# Reading a Helical Patch: Antibody Mutations Against an AAA Domain

The target was an AAA domain-containing protein from Actinomycetes; AAA domains are typically ATP-binding modules. The binder was an antibody Fv with a heavy chain (HC) and a light chain (LC), each numbered sequentially from its first residue.

Target sequence: MLIVLGGLPGTGKTTLARLLAARIGAVHLRVDTIEQAIVRSGLAQHPVGPVGYVVGYALAEEHLRQGLSVIAESVNPLSVTRDAWRATAVTASASSSTRPGGNRASRWARARQAF

Starting binder: VH: EVQLQESGPSLVKPSQTLSLTCSVTGDSVSSLLWSWIRKFPGNKLEYMGYIESDGDTYYHPSLKSRISITRDTSKNQYYLQLNSVTTEDTATYYCASGRGYVWGAGTTVTVSS VL: DIVLTQSPATLSVTPGDSVSLSCRASQSVDAQFHWYQQKSHESPRLLIKYALLLMSGIPSRFSGSGSGTDFTLSINSVETEDFGMYFCQQALSDPVTFGGGTKLEIK

Predicted starting complex, target first:
């Protein structure tokens, strides 16, 4: 299952994501963490372009294909970005491992906003 | 490794039904999203539709009135049925895992009198 | 439907040349964008997913760039095995659509 938490920067979103991740055993992916690591490494400066989201989509797909739940957190409010997270979840249900009996992404293949 | 192989007729007459089989090895058709994609003469690709792990289907809107995608989990196969074909359905038909992660070898189908 | 426009339709090059293939989407697809290669008498092969990420086993001379509406596939120093068709795909929204293709051919 993929859960997408989006919206403006603030203290409530990340706290909610951590509590939810702990409750349901989900992998918590923060686009801001990915982007901050890239900038702090010296490889790029803000804005880093699409790279944080590309890494986020790829990691989300990988964990979903293994049957793990994922909470994806980003500040981007755009509807196209929400659609992109949903498309990633759909792709993950289509992209199983080669193992017999298969790792599967959550059947809930569409991204949705925070509850 | 996932492998896919299409089988079916190479020639179909107009107004008939095209029926193709995709045989899958290396994974289960019940655990993946499985697609049909075709390539027309002139190298135009069209994504026809898919079947999900729970059996739900998606069909391209232009095909929705005449396409059916089904599966047989005991044989590890899934199928394309395209009704009322015309010469414009002449193409190479591919089955594919997901939205194109692994493709079958393809089968060329000609629709002709 | 999201329309993908590939250009040029044909690239004629000598091995060792570096080339760029363009794909433009009619609306933003974010990074839900993929590149495929199809050599003569072969099935399509996924080269690059999410605009940027090379699939395992793809040579490093291939690279992808772009997001939103404008995408580029670059091949640094074309090899004889690279000739064939290249297709872009958007997977943001159904129906999934492909570009018209670019044929990479020997000059």
């Amino acid at each position: 299952m993929l859960i997408v938490l989006g919206g403006l920067p603030g203290t409530g979103k990340t706290t909610l994501a951590r509590l939810l991740a702990a409750r349901i055993g989900a992998v918590h992916l923060r686009v801001d963490t990915i982007e901050q690591a890239i900038v702090r490494s010296g490889l790029a400066q803000h804005p880093v372009g699409p790279v944080g989201y590309v890494v986020g989509y790829a990691l989300a797909e990988e964990h979903l294909r293994q049957g793990l739940s994922v909470i994806a957190e980003s500040v981007n409010p755009l509807s196209v970005t929400r659609d992109a997270w949903r498309a990633t979840a759909v792709t993950a249900s289509a992209s199983s491992s080669t193992r017999p009996g298969g790792n599967r992404a959550s059947r809930w293949a569409r991204a949705r906003q925070a509850f | 490794e996932v492998q896919l192989q299409e089988s079916g007729p190479s020639l179909v007459k107009p107004s008939q039904t095209l029926s193709l089989t995709c045989s899958v090895t290396g994974d289960s058709v019940s655990s993946l999203l499985w697609s049909w994609i075709r390539k027309f003469p002139g190298n135009k690709l069209e994504y026809m539709g898919y079947i999900e792990s729970d059996g739900d289907t998606y069909y391209h809107p232009s095909l929705k009135s005449r396409i059916s995608i089904t599966r047989d989990t005991s044989k590890n196969q899934y199928y394309l049925q395209l009704n009322s074909v015309t010469t414009e359905d002449t193409a190479t038909y591919y089955c594919a895992s997901g939205r194109g992660y692994v493709w079958g070898a393809g089968t060329t189908v000609t629709v002709s009198s | 439907d999201i329309v993908l426009t590939q250009s040029p339709a044909t690239l004629s090059v000598t091995p060792g040349d570096s080339v760029s293939l363009s794909c433009r989407a009619s609306q933003s697809v974010d990074a839900q964008f993929h590149w495929y290669q199809q050599k003569s008498h072969e099935s399509p092969r996924l080269l690059i997913k999410y605009a940027l990420l090379l699939m395992s086993g793809i040579p490093s001379r291939f690279s992808g760039s772009g997001s939103g509406t404008d995408f580029t596939l670059s091949i640094n120093s074309v090899e004889t095995e690279d000739f064939g068709m290249y297709f872009c795909q958007q997977a943001l929204s159904d129906p999934v659509t492909f570009g018209g293709g670019t044929k990479l051919e020997i000059k």

The site posed a mixed chemical problem. Its helices offered small, greasy residues (Val51, Val54, Ala58, Ala84, Val90) interspersed with polar or charged ones (Tyr57, Glu61, Arg65, Thr81, Thr88), and a loop added Ser93. A binder had to cover the greasy surface without leaving the polar groups unsatisfied. Nothing here was measured: the structures and the binding outcomes alike came from a model.

Each candidate was compared with the incumbent, the best design so far, and replaced it only if predicted to bind better.

## HC E52D with LC Y50L

In the starting design, HC Glu52 had no steady contact with the target. LC Tyr50 packed on target Tyr57 and Ala58 and hydrogen-bonded to Glu61.

The grip of this candidate on the target was predicted to loosen greatly, and the incumbent stayed. Neither new residue could be placed reliably. Leucine cannot hydrogen-bond through its side chain, which may have mattered at LC 50, but the pair was not separated.

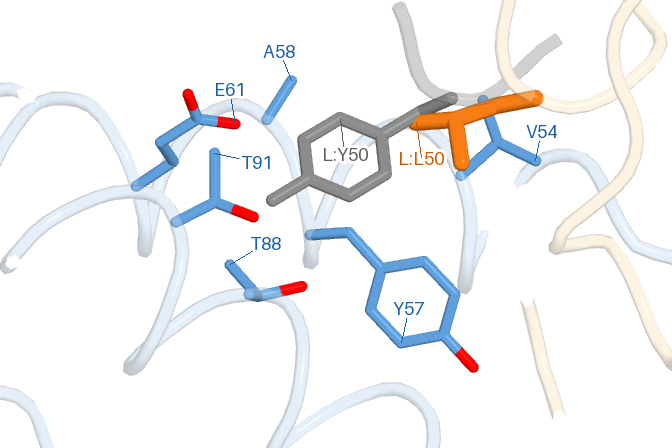
LC Y50L near target Tyr57, Ala58 and Glu61, with the old side chain in gray, the new one in orange and the target's residues in blue. These views use one predicted model apiece and draw its polar contacts as dashes; the text follows the consensus of the predictions, so the two can differ.

## HC S31G with HC R99F

HC Ser31 made only slight contact with target Ser93, Ser96 and Arg104, while HC Arg99 packed on Val90.

The double mutant was predicted to engage the target far less strongly than the incumbent, which was kept. The model gave no dependable position for either residue. Phenylalanine might have been expected to suit Val90, so the contacts do not explain the result.

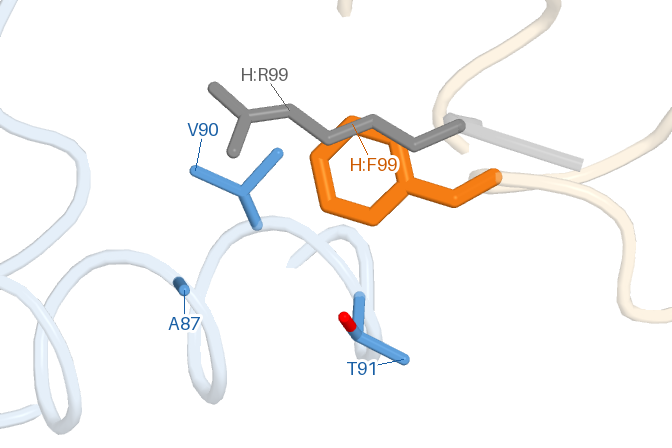
HC R99F near target Ala87, Val90 and Thr91.

## HC G98V

HC Gly98 sat in CDR-H3, lightly touching target Ala94.

For G98V and predicted binding to the target, the direction was upward, by a clear step. This candidate became the incumbent, carrying Val98 forward. The valine packed on Thr91, although LC Ala31 lost its packing on Tyr57. The added greasy surface probably helped.

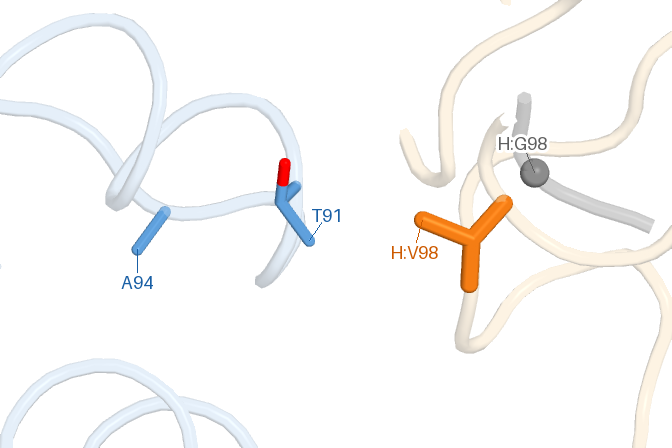
HC G98V near target Thr91 and Ala94.

## HC L32I with HC E52L

HC Leu32 lay lightly against target Arg65 and Ser93. HC Glu52 still lacked a steady target contact.

Looking at L32I with E52L, the predicted binding verdict was favorable, again by a clear step, and both mutations were carried forward. Ile32 kept the same light contacts, Leu52 gained slight ones with Val90 and Ser93, and HC Tyr101 lost its packing on Thr91. Replacing an unpaired charge with a greasy side chain may have helped, though the two changes were not tested apart.

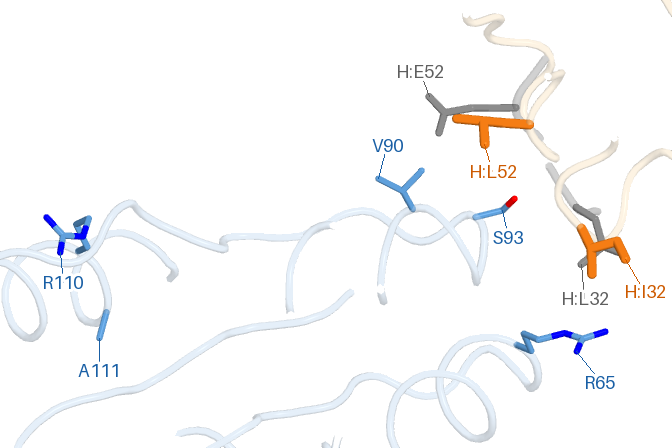
HC L32I and E52L near target Arg65, Val90 and Ser93.

## LC Y50F with LC L52N

LC Tyr50 now packed on target Val54, Tyr57 and Ala58 and kept its hydrogen bond to Glu61. LC Leu52 packed on Val51 and Val54.

The grip of this double mutant was predicted to loosen by a wide margin, so the incumbent stood. Neither side chain could be located with confidence. Polar asparagine seems a poor match for two valines, but Tyr50 had changed as well.

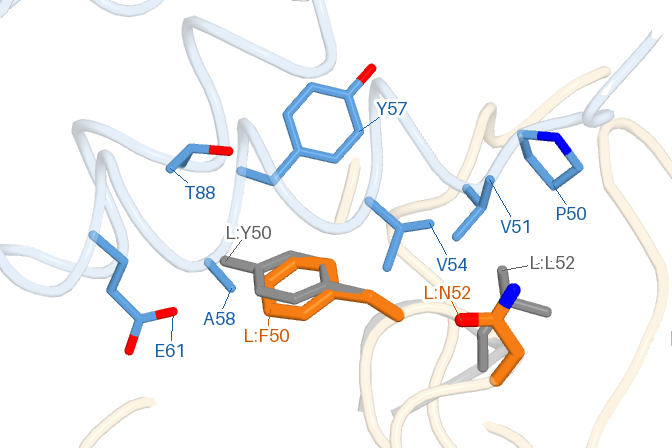
LC Y50F and L52N near target Val51, Val54, Tyr57 and Glu61, with the variant laid onto the earlier design's pose.

## HC I32K with HC Y101S

HC Ile32 made slight contact with target Arg65 and Ser93. HC Tyr101 packed on Glu61 and hydrogen-bonded to it.

This candidate was predicted to engage the target much less strongly than the incumbent, which remained in place. The modelled interface was too uncertain to read new contacts. Serine is far smaller than tyrosine and may have been too short to replace it, but the lysine could equally have done the damage.

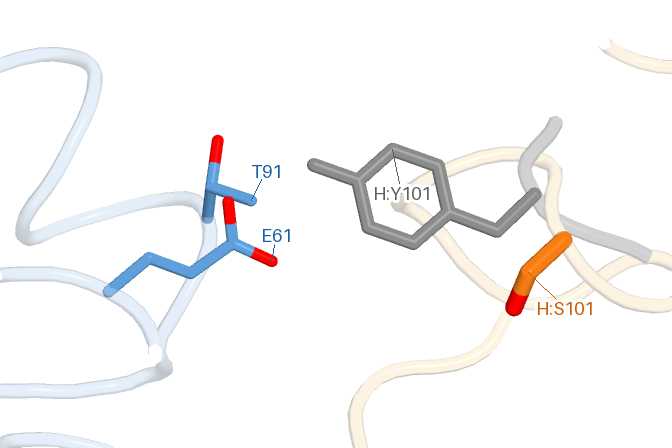
HC Y101S near target Glu61 and Thr91, with the variant laid onto the earlier design's pose.

## HC L33Y with LC L52I

HC Leu33 packed on target Val90, and its backbone hydrogen-bonded to Ser93. LC Leu52 packed on Val51 and Val54.

For L33Y with L52I, the predicted direction of binding was steeply downward, and the incumbent was retained. Tyr33 still packed on Val90 but lacked the backbone bond to Ser93; Ile52 kept Val54 and lost Val51. Each change cost a contact, so the blame cannot be assigned.

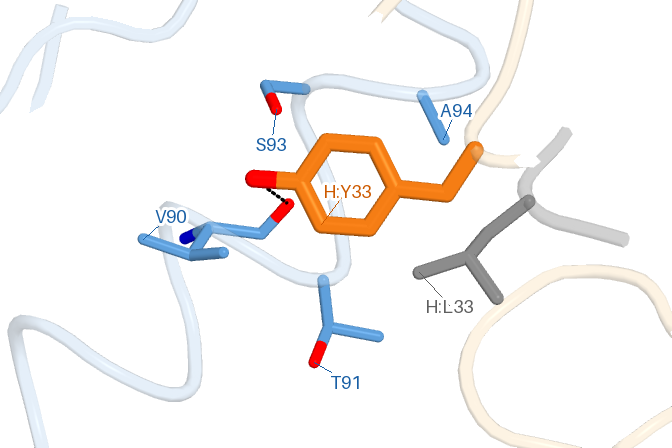
HC L33Y near target Val90, Thr91 and Ser93.

## LC Y50F

Here the tyrosine-to-phenylalanine change stood alone. LC Tyr50 packed on target Val54, Tyr57 and Ala58 and hydrogen-bonded to Glu61.

Looking at Y50F, the predicted binding verdict was unfavorable: a clear loss, though smaller than that of Y50F with L52N. The incumbent stayed. Phe50 kept all the packing but lost the Glu61 bond, even as HC Ser53 gained two hydrogen bonds to Ser93. The missing hydroxyl is the likely cause.

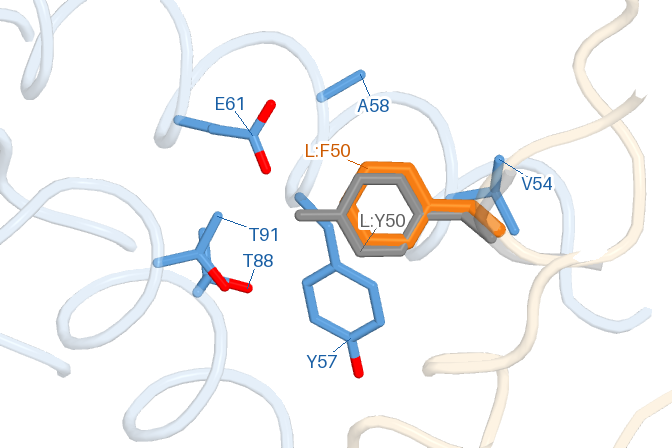
LC Y50F near target Val54, Tyr57, Ala58 and Glu61.

## HC I32G with HC Y58N

HC Ile32 rested lightly on target Arg65 and Ser93. HC Tyr58 had no steady target contact.

The grip of this double mutant was predicted to tighten by a clear step, and both mutations entered the incumbent. The backbone of Gly32 hydrogen-bonded to Ser93, HC Leu52 packed on Ser93, and HC Ser53 bonded to it through both backbone and side chain. In exchange, the Leu33 backbone bond and the packing of Val98 on Thr91 disappeared. Asn58 still touched nothing steadily. The new contacts around Ser93 plausibly outweighed the losses, but neither mutation was isolated.

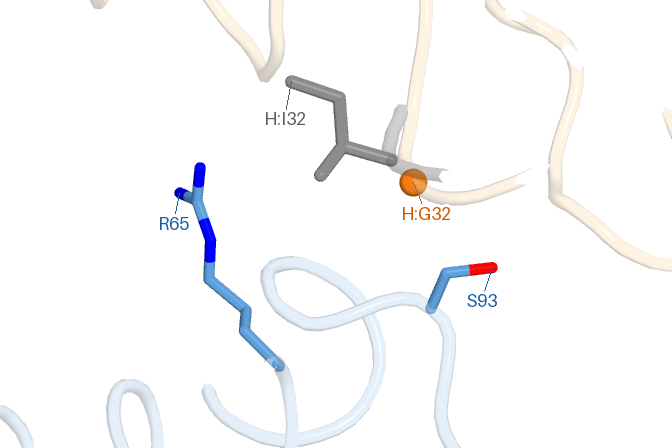
HC I32G near target Arg65 and Ser93.

## HC Y101I with LC Y50F

HC Tyr101 hydrogen-bonded to target Glu61 and packed on Glu61 and Arg65. LC Tyr50 reached the same Glu61 with a hydrogen bond and packed on Val54, Tyr57 and Ala58.

The candidate was predicted to engage the target far less strongly than the incumbent, which held its place. No trustworthy placement emerged for either residue. Both replacements lack a hydroxyl, so losing both bonds to Glu61 is a reasonable suspicion.

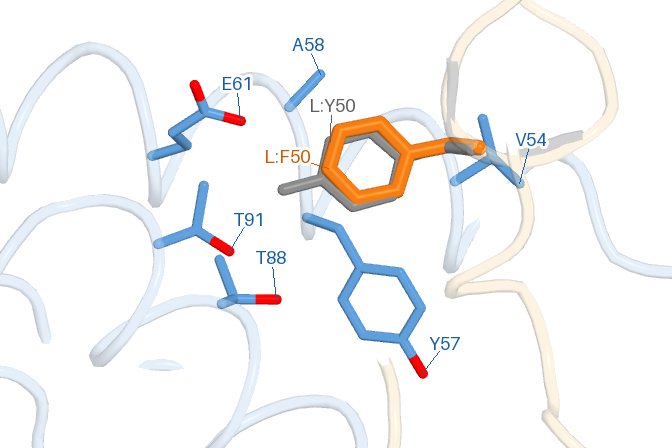
LC Y50F near target Val54, Tyr57, Ala58 and Glu61, with the variant laid onto the earlier design's pose.

## LC Y50S

LC Tyr50 had the same contacts: packing on target Val54, Tyr57 and Ala58, and a hydrogen bond to Glu61.

For Y50S, the predicted direction of binding was downward, and sharply so; the incumbent remained. Ser50 only grazed Val54, and LC Asp30 lost its hydrogen bond to Thr81. Serine has a hydroxyl but no ring, so the lost bulk probably mattered.

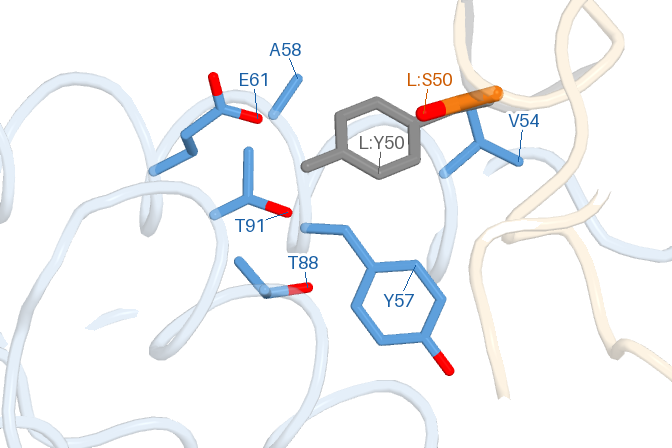
LC Y50S near target Val54, Tyr57, Ala58 and Glu61.

## LC Y50D with LC L92I

LC Tyr50 bridged the greasy surface and target Glu61 as before. LC Leu92, in CDR-L3, packed on Val80, Asp83 and Ala84.

Looking at Y50D with L92I, the predicted binding verdict was strongly unfavorable, leaving the incumbent unchanged. The model could not settle either side chain. An aspartate near Glu61 would set two negative charges close together, a likely problem; the part played by Ile92 was unclear.

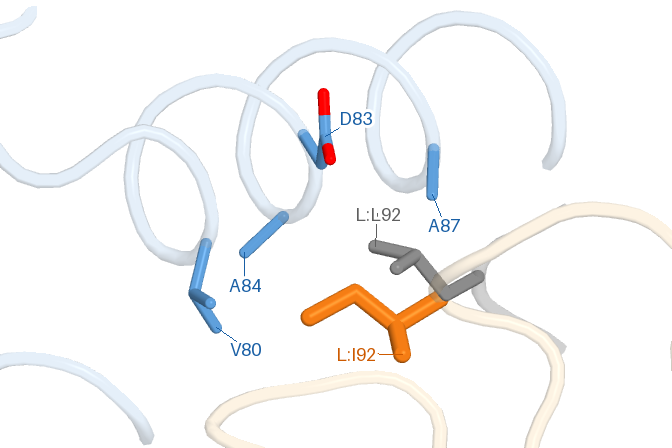
LC L92I near target Val80, Asp83 and Ala84.

## HC L33I with HC Y50F

HC Leu33 and HC Tyr50 both packed on target Val90.

The grip of this candidate was predicted to loosen greatly, and the incumbent was kept. The binder shifted on the target. Ile33 still packed on Val90, but Phe50 had no steady contact, and backbone bonds from Gly32 and Ser53 to Ser93 were lost, as was Leu52's packing there. The contacts show what was lost, but not which mutation moved the binder.

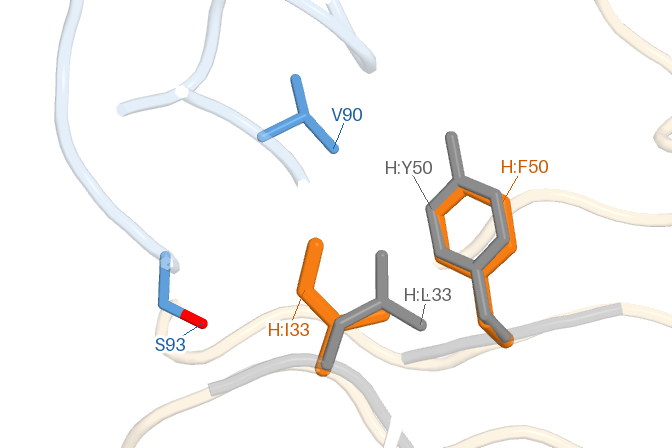
HC L33I and Y50F near target Val90 and Ser93, with the old binder laid onto the new pose.

## LC Y50D

This candidate tested the aspartate without a partner. LC Tyr50 was still packing on target Val54, Tyr57 and Ala58 and hydrogen-bonding to Glu61.

Y50D alone was predicted to engage the target far less strongly than the incumbent, which stayed. Its position could not be modelled with confidence. The change was thus enough for a large predicted loss without L92I, consistent with charge repulsion from Glu61.

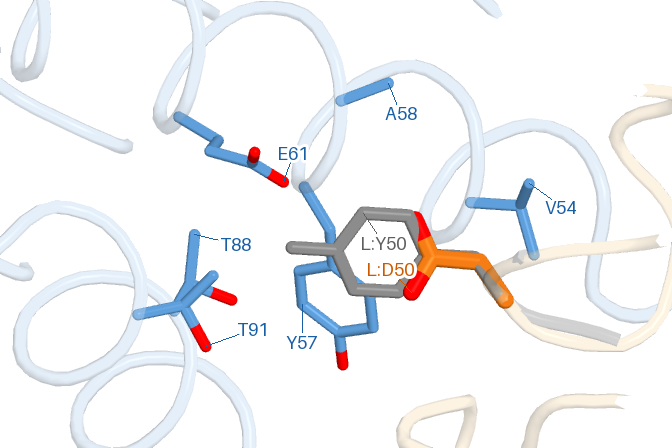
LC Y50D near target Val54, Tyr57 and Glu61, with the variant laid onto the earlier design's pose.

## LC D30L with LC Y50Q

LC Asp30 hydrogen-bonded to target Tyr57 and Thr81 and packed on Tyr57 and Ala84. LC Tyr50 kept its packing and its bond to Glu61.

For D30L with Y50Q, the predicted direction of binding was again steeply downward, and the incumbent was retained. Neither residue found a reliable position. Leucine cannot replace the hydrogen bonds of Asp30, but the loss of the Tyr50 ring may have contributed too.

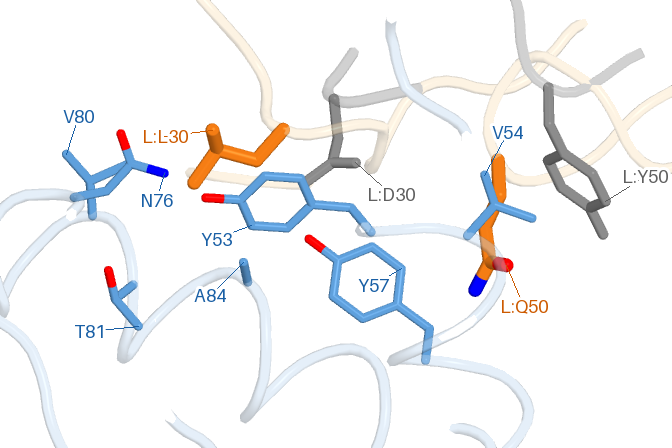
LC D30L and Y50Q near target Tyr57, Val80, Thr81 and Ala84.

## LC A31W

LC Ala31 lay close to target Val54 and Tyr57, with only slight contact.

Looking at A31W, the predicted binding verdict was unfavorable by a wide margin, and the incumbent stayed. The tryptophan had no dependable placement. Its much greater size is the likeliest difficulty.

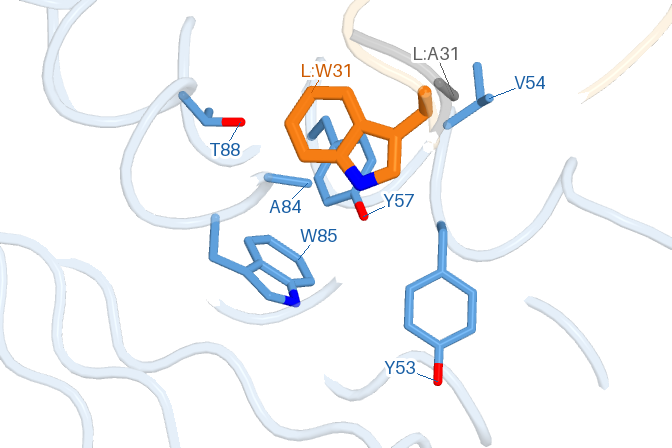
LC A31W near target Val54, Tyr57 and Ala84, with the variant laid onto the earlier design's pose.

## HC G32S with LC S28F

The backbone of HC Gly32 hydrogen-bonded to target Ser93. LC Ser28 lightly touched Val80.

The grip of this double mutant was predicted to loosen greatly, so the incumbent stood. Phe28 packed on Val80, but Ser32 only brushed Ser93, and the Ser93 contacts of HC Leu52 and Ser53 vanished. Even a small side chain at HC 32 may have disturbed this region, though Phe28 could have contributed.

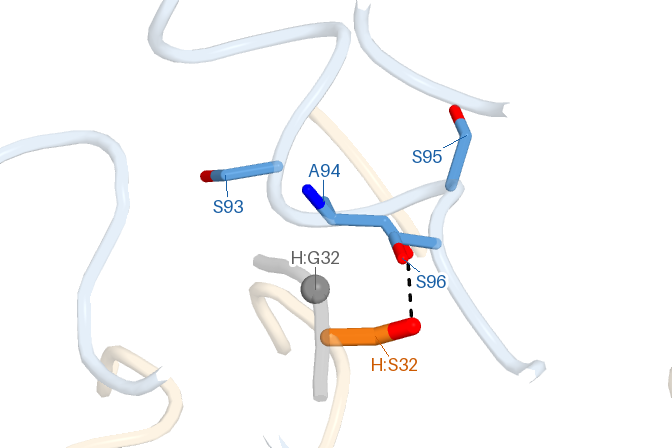
HC G32S near target Ser93, Ala94 and Ser95, with the old binder laid onto the new pose.

## HC L52E with HC V98P

HC Leu52 packed on target Ser93. HC Val98 made slight contact with Arg65 and Thr91.

This candidate was predicted to engage the target far less strongly than the incumbent, which was kept. Neither residue could be placed securely. Restoring a charge at HC 52 may have been costly, but the proline was not tested separately.

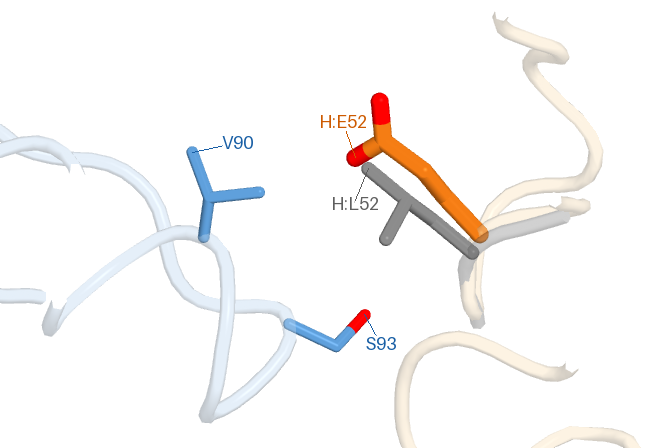
HC L52E near target Val90 and Ser93, with the variant laid onto the earlier design's pose.

## The Final Design

The best design overall was the one that introduced HC I32G and Y58N. Relative to the start it carried HC L32G, E52L, Y58N and G98V, with the light chain unchanged. Its binding was predicted to be far better than that of the starting design.

Final binder: VH: EVQLQESGPSLVKPSQTLSLTCSVTGDSVSSGLWSWIRKFPGNKLEYMGYILSDGDTNYHPSLKSRISITRDTSKNQYYLQLNSVTTEDTATYYCASVRGYVWGAGTTVTVSS VL: DIVLTQSPATLSVTPGDSVSLSCRASQSVDAQFHWYQQKSHESPRLLIKYALLLMSGIPSRFSGSGSGTDFTLSINSVETEDFGMYFCQQALSDPVTFGGGTKLEIK

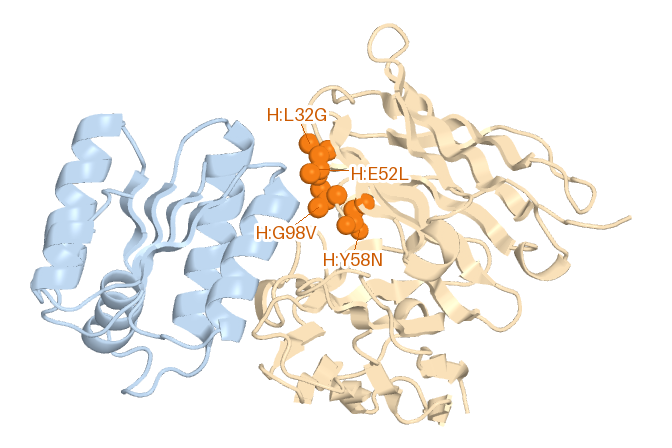
The whole final complex, with the target in pale blue, the binder in pale orange and the side chains that differ from the start as orange spheres.

## What This Target Wants from a Binder

The predictions most clearly favored tyrosine at LC 50, which combined packing on Val54, Tyr57 and Ala58 with a hydrogen bond to Glu61. Phenylalanine alone kept the packing and still lost ground; serine and aspartate alone lost much more. The advice is to keep both ring and hydroxyl, and to avoid acid beside Glu61.

Around Ser93 and Val90, the predictions favored glycine at HC 32 and leucine at HC 52, though both arrived in pairs. Lysine or serine at HC 32, and acid at HC 52, appeared only in losing pairs, so caution there is provisional. Valine at HC 98 was favored on its own.

LC 31 should stay small, since tryptophan alone was predicted to be very costly. Keeping Tyr101 and Leu33 in HC, and Asp30 and Leu52 in LC, is also sensible: their contacts were substantial, and every pair that altered them lost, although none was tested alone. LC Lys49, which formed a salt bridge with Glu61, and LC Gln32, which hydrogen-bonded to Thr88 and the backbone of Ala84, were never varied, so their importance is inferred from contacts only.

Overall, the predictions favored greasy side chains over the valines, hydrogen-bonding partners for Glu61, Thr81 and Ser93, and no unpaired charge or excess bulk where the fit was already close.